Engineer: The target is the MerR-like DNA binding protein from Weissella soli.

Target sequence: MGYDQANIIKSAFNSDKFQFRIGEMAAMTGVSTRQLRYWESKGIVSSIERAGEQDARVYTFSTFVRVSSIKALLDEGYTLKAAVAKTNERVAMWSLIHNFVPHLINGIAEIDGKQMLDMGMLDATTHLYAYRNDAGQVLYHQVKEEA

Starting minibinder: MEFYIYLIYRLLFEIIGDPVSDELLREFARKMAKLAEEYFKADEEGQERVIKKMQREFKKFYIEVQRELKQ

The two are predicted to dock like this:
């Protein structure tokens, strides 16, 4: 029950569903469509093709992050080879963090008639919840629990 | 919700290497948190619409981050 709700919340944060066409990638990142095709031909980035649609080639959010990182490093004066190598290191770190963060949100709970995010245990006896107030600020609620 | 979205995207921009102002990121996180609540309550068709809204918000936000960098 709570695990299914946590998966729903993780899905709302799951940018894997974001898809970018090559023109969108170019406009957002400043990397030309010609450069993007070149990088793809060299295996630096990759696209996916959606089944059942002609001309449905898109890039994932992870590819967007990769392109953006390479571009930023090129702007700093790195060579393409160095920018790619450094990006590979950064993307591996992001992948680790990204897999960790969904486990920080365990689900949705109702506390005193209010829906809150179940953040799990703060310590051995304290369960942490998060909610938003009327001003839109994220606040926390602690509940002592017997272990 | 808003706090975790802020943190996730703050970390993302550290990885990308582009600075992002606190004001811009907080506004984006607020908008995304509202969309996440909408997503959770929606059926499958509604969830697809919310994902498209989230993607549009991210695109607008990222373009604005880039505009700030060039000034």
């Amino acid at each position: 029950m709570g695990y299914d709700q946590a998966n729903i919340i993780k899905s709302a944060f799951n940018s894997d569903k974001f898809q970018f066409r090559i023109g969108e990638m170019a406009a957002m990142t400043g990397v030309s469509t010609r450069q993007l095709r070149y990088w793809e031909s060299k295996g630096i980035v990759s696209s996916i093709e959606r089944a059942g649609e002609q001309d449905a080639r898109v890039y994932t959010f992870s590819t967007f992050v990769r392109v953006s990182s390479i571009k930023a490093l090129l702007d700093e004066g790195y060579t393409l080879k160095a920018a790619v190598a450094k990006t590979n290191e950064r993307v591996a770190m992001w992948s680790l963090i990204h897999n960790f963060v969904p486990h920080l949100i365990n689900g949705i709970a109702e506390i005193d008639g209010k829906q809150m995010l179940d953040m799990g245990m703060l310590d051995a006896t304290t369960h942490l919840y998060a909610y938003r107030n009327d001003a839109g600020q994220v606040l926390y609620h602690q509940v002592k629990e017997e272990a | 919700m808003e706090f975790y979205i802020y943190l996730i995207y703050r970390l993302l921009f550290e990885i990308i290497g582009d600075p992002v102002s606190d004001e811009l990121l907080r506004e984006f996180a607020r908008k995304m948190a509202k969309l996440a609540e909408e997503y959770f309550k929606a059926d499958e068709e509604g969830q697809e619409r919310v994902i498209k809204k989230m993607q549009r918000e991210f695109k607008k936000f990222y373009i604005e981050v880039q505009r700030e960098l060039k000034q």

Analyst: Every structure and outcome here is a computed prediction, not a laboratory measurement.

Engineer: Is L11M/I15E/M54L in the binder deleterious to binding?

Analyst: Yes, it is predicted to be severely deleterious, so the start remains the working design. Binder I15 lies against target R90, M93 and W94, while binder M54 meets target F18 and binder L11 grazes target W94 and I97. The variant cannot be placed reliably. A charge at position 15 may suit that largely nonpolar patch poorly, but no swap is isolated.

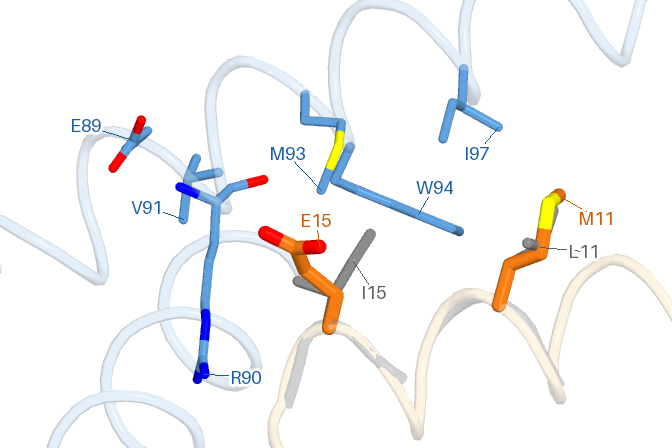
I15E and L11M, overlaid on the earlier pose near target R90, M93, W94 and I97, with old side chains gray, new ones orange and target residues blue. Here and below, any dashes link polar atoms that lie close in one sampled model; the description keeps to bonds found in a majority of the models.

Engineer: Does I5V/A36F make this a better binder?

Analyst: No, a worse one in the prediction, so it is dropped. Neither position has a steady contact beforehand. Afterward, the valine reaches target I9 and the phenylalanine covers target I8, I9 and A12. Added contacts don't explain a loss, though the ring may be too bulky there.

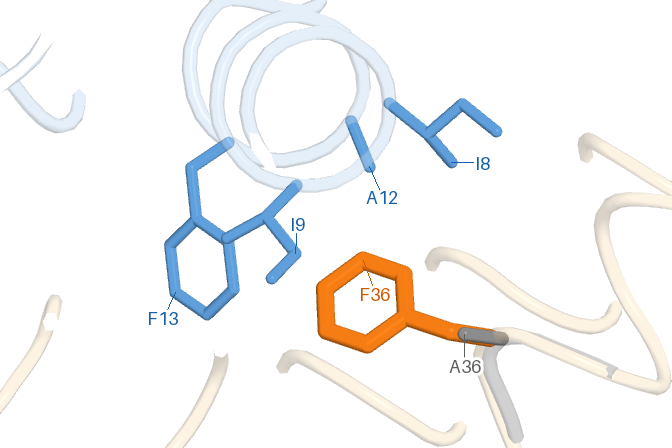
A36F near target I8, I9 and A12, with the old binder overlaid on the new pose.

Engineer: How does I15D/I51L/F58I compare with the working design in affinity?

Analyst: It falls far short in predicted affinity, with no dependable pose. In the working design, binder F58 nestles among target F18, F20, M28, F61 and F64, and binder I51 meets target K17. Isoleucine may underfill that aromatic pocket, and binder position 15 again turns acidic. Either could be responsible.

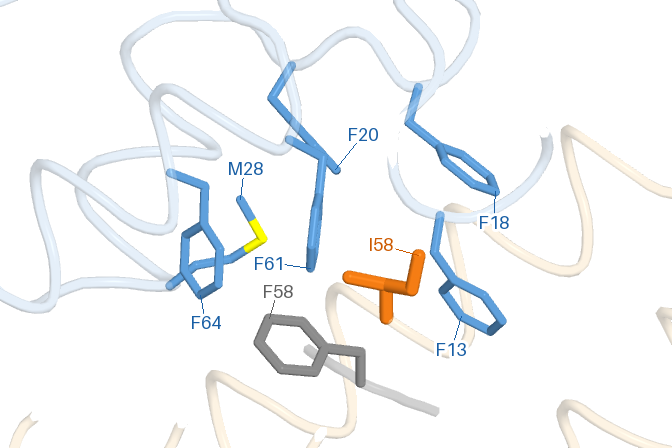
F58I among target F18, F20, M28, F61 and F64.

Engineer: Does Y62M strengthen or weaken the complex?

Analyst: It is predicted to strengthen it, and joins the working design. Methionine keeps the tyrosine's packing against target M28 and F64 but gives up its hydrogen bond to target S68. A flexible nonpolar chain may fit this surface better than a rigid ring. Elsewhere, binder Y9 gains contact with target F13.

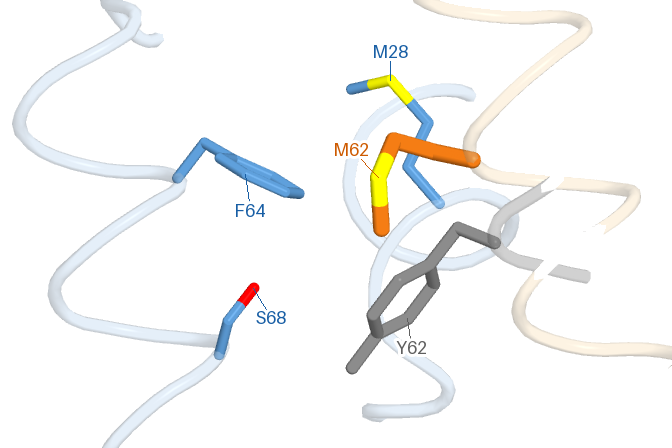
Y62M beside target M28, F64 and S68.

Engineer: Is F3V/E37A/M62I deleterious to binding?

Analyst: Yes, as modelled, so it is not kept. Valine loses binder F3's contacts with target I105, G107 and L117, and alanine loses a faint touch on target Q5. Isoleucine still meets target M28 and F64, though its branched shape may fit less well. Binder Q55 also loses its hydrogen bond to the backbone of target Q19. The blame can't be divided.

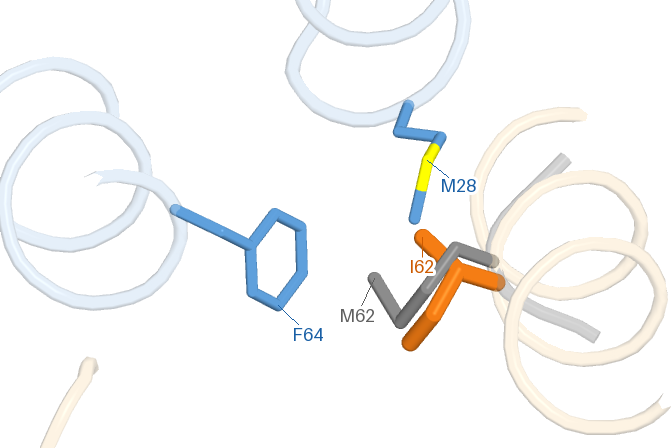
M62I beside target M28 and F64.

Engineer: Does K59N/Q66Y make this a better binder?

Analyst: No, it is predicted to be worse. Asparagine cannot keep binder K59's salt bridge with target E24. Binder Q66 rests on target M28 and T29 and hydrogen-bonds to the M28 backbone, whereas tyrosine only lies against target G30. Losing those polar links plausibly costs binding, and both original residues stay.

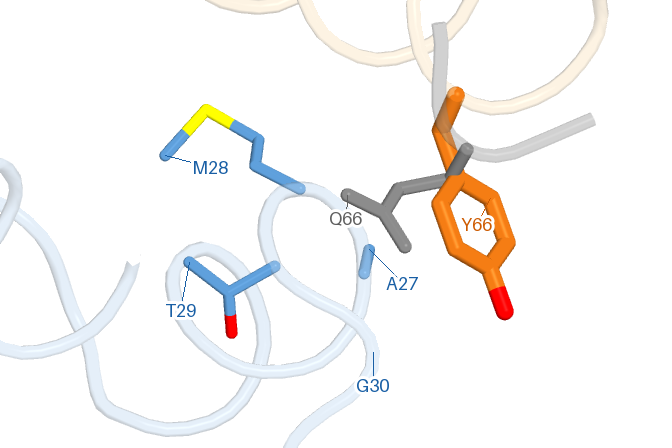
Q66Y near target M28, T29 and G30.

Engineer: How does Y39R compare with the working design?

Analyst: It matches it closely in predicted affinity and is not carried forward. The tyrosine, on binder helix 2, leans on target I8, while arginine hydrogen-bonds to target S11 instead. One interaction may simply offset the other.

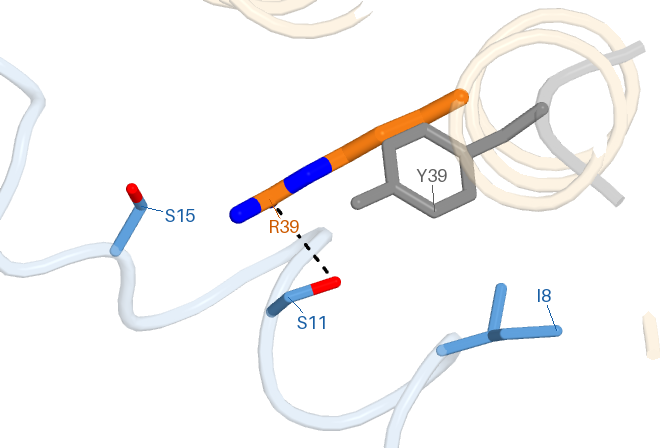
Y39R near target I8, S11 and S15.

Engineer: Does F3E/Y4I/R56K strengthen or weaken the complex?

Analyst: It strengthens the modelled complex and becomes the working design. The pose shifts, and binder position 4 trades target A6, V101 and P102 for I9, I105 and L117. Glutamate gives up binder F3's contacts, and position 56 has no steady contact either way. The isoleucine may suit these aliphatic neighbours, two of them inherited from F3, but the trial doesn't isolate it.

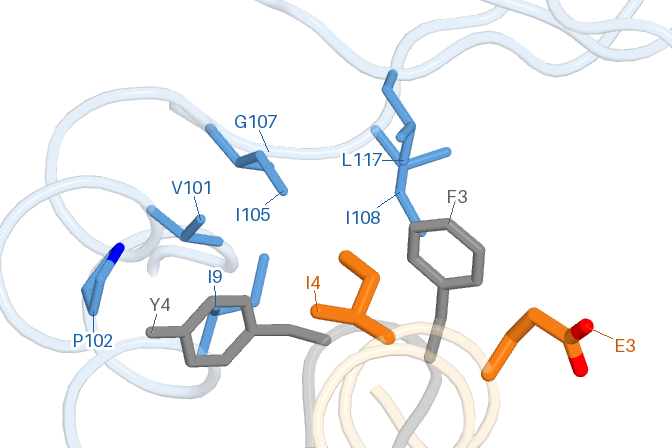
Y4I and F3E near target I9, V101, P102, I105 and L117.

Engineer: Is F40H deleterious to binding?

Analyst: No, it is predicted to be neutral, and F40 stays. The phenylalanine touches target Y3, N7 and I8, while histidine keeps only I8. New contacts, including binder A36 with target A12 and binder E37 with target I8, may compensate.

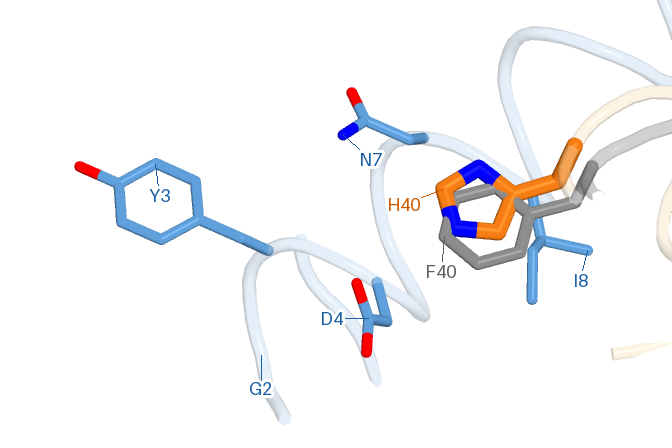
F40H near target Y3, N7 and I8.

Engineer: Does F40I/Q66H make this a better binder?

Analyst: No, a far worse one by prediction, so it is dropped. Isoleucine loses target Y3 but keeps N7 and I8. Histidine preserves the glutamine's packing on target M28 and T29, along with the backbone hydrogen bond. These small changes don't account for so large a loss.

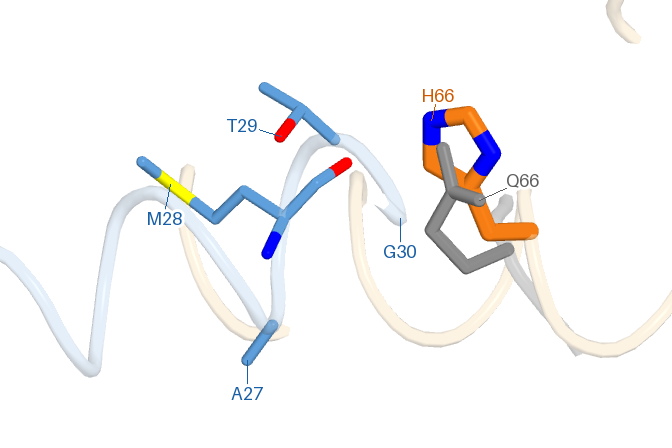
Q66H beside target M28 and T29.

Engineer: How does Y9N/L12V compare with the working design?

Analyst: Its predicted affinity falls far short, so neither swap is kept. Binder L12 spans target F61, V65 and W94, but the shorter valine reaches only W94. Asparagine loses binder Y9's light touches on target A12, S15 and F61. The pose moves, and binder I8 leaves target F13. An underfilled hydrophobic pocket is a likely cause, though Y9N may contribute.

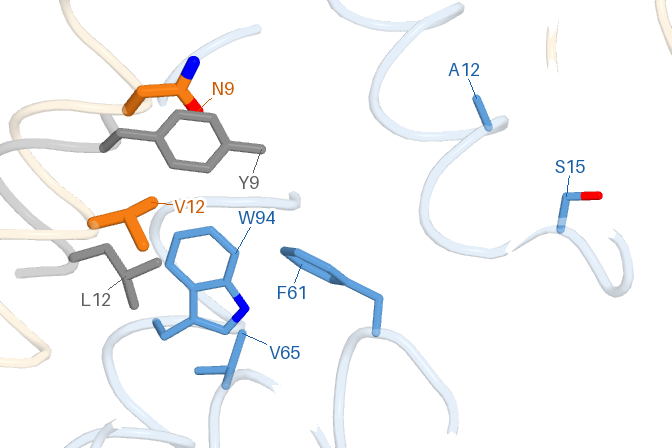
L12V and Y9N near target A12, S15, F61, V65 and W94.

Engineer: Does M32G strengthen or weaken the complex?

Analyst: Neither, in the prediction, and M32 stays. The methionine only brushes target F18, and glycine makes no steady contact. That side chain appears to add little to the interface, even allowing for glycine's usual cost to a helix.

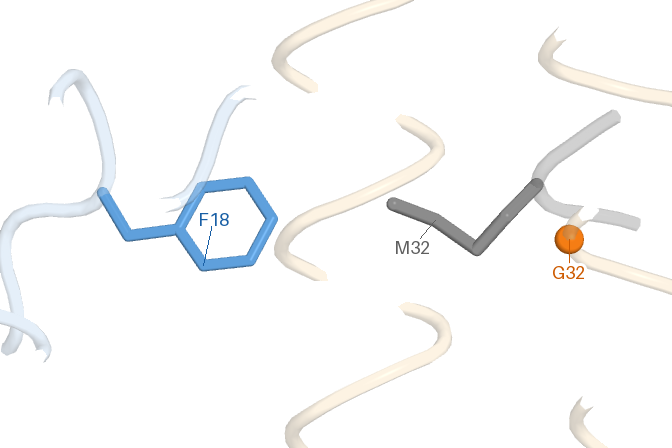
M32G near target F18.

Engineer: Is F40L deleterious to binding?

Analyst: No, it is neutral as computed, and is not adopted. Leucine lets go of target Y3 and N7, keeps I8 and adds S11. With histidine also tolerated, binder position 40 seems not to need phenylalanine. That casts suspicion on Q66H in the earlier pair, although isoleucine's branching near the backbone could carry its own penalty.

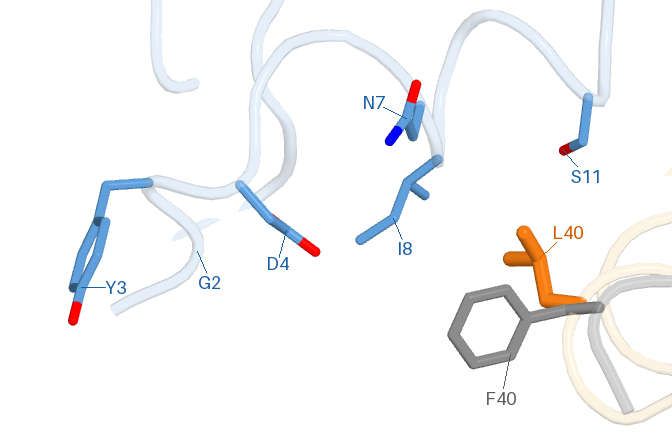
F40L near target Y3, N7, I8 and S11.

Engineer: Does I8W/I51Q make this a better binder?

Analyst: No, predicted binding is about the same, and the working design stands. Tryptophan keeps binder I8's contacts with target F13, W94 and V101 and adds I97, H98 and P102. Glutamine stays against target K17 and F18 and turns packing on target N14 into a hydrogen bond. The wider footprint brings no net gain, unless the two swaps mask each other.

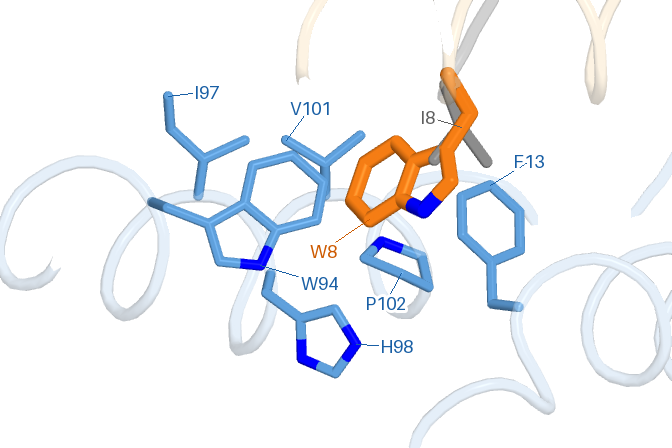
I8W among target F13, W94, I97, H98, V101 and P102.

Engineer: How does D18V/Y39H compare with the working design?

Analyst: It outperforms it in predicted affinity and takes its place. Binder Y39 lies on target S11 and N14 and hydrogen-bonds to target K17, whereas histidine hydrogen-bonds to both S11 and N14. The smaller polar ring may match these polar side chains better. In a binder loop, D18 skims target S68 and A72, and valine skims only S68. Removing that charge could also help, so neither swap gets sole credit.

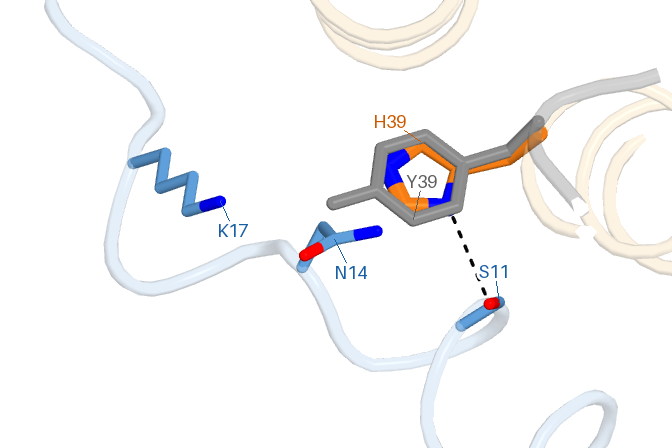
Y39H beside target S11, N14 and K17.

Engineer: Does L11K/A36L/F58M strengthen or weaken the complex?

Analyst: It weakens the predicted complex and is dropped. Methionine at binder position 58 keeps target F61 and F64 but loses F18, F20 and M28. Lysine retains only a trace of binder L11's contact with target I97, and leucine at 36 keeps target A12 but loses S11. Poorer filling of the aromatic pocket would fit the F58I trial too, though both include other swaps.

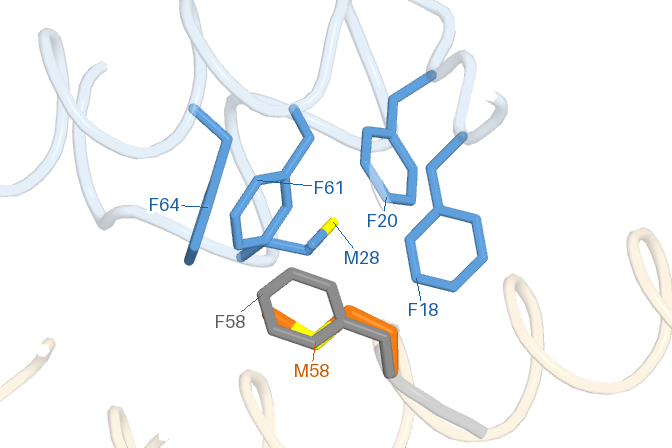
F58M among target F18, F20, M28, F61 and F64.

Engineer: Which design is best overall?

Analyst: The one carrying F3E/Y4I/D18V/Y39H/R56K/Y62M. It is predicted to bind far better than the start, with a confidently modelled interface.

Its sequence: MEEIIYLIYRLLFEIIGVPVSDELLREFARKMAKLAEEHFKADEEGQERVIKKMQKEFKKFMIEVQRELKQ

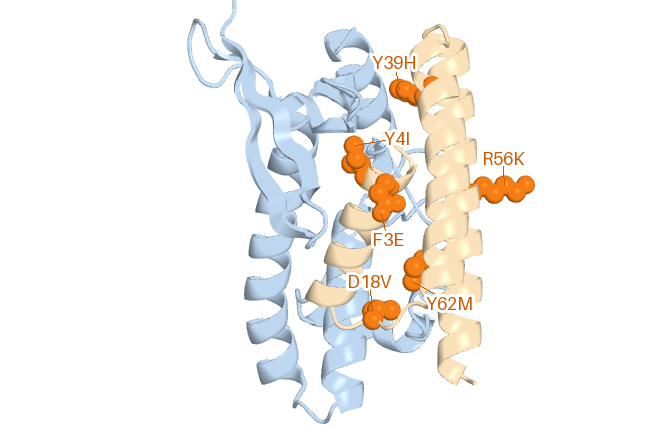
The final complex, with the target pale blue, the binder pale orange and side chains that differ from the start as orange spheres.

Engineer: What does this target want from a binder?

Analyst: The predictions favor a hydrophobic face built from binder helices 1 and 3. On helix 1, aliphatic side chains carry it: I4 against target I9 and I105, I8 against target F13, W94 and V101, L12 against target F61, V65 and W94, and I15 against target R90 and M93. On helix 3, they favor aromatic F58 in the target's phenylalanine-rich pocket and flexible M62 against target M28 and F64, the only gain traced to a single swap.

Around that face they favor polar partners: binder H39 for target S11 and N14, binder K59 for target E24, and binder Q66 for the backbone of target M28 and T29. Binder position 32 tolerates glycine, and position 40 accepts histidine or leucine.

They disfavor variants with an acid at binder position 15, a shorter chain at 12, bulk at 36, no ring at 58, or replacements for K59 and Q66. Each of those warnings is an inference from combined swaps.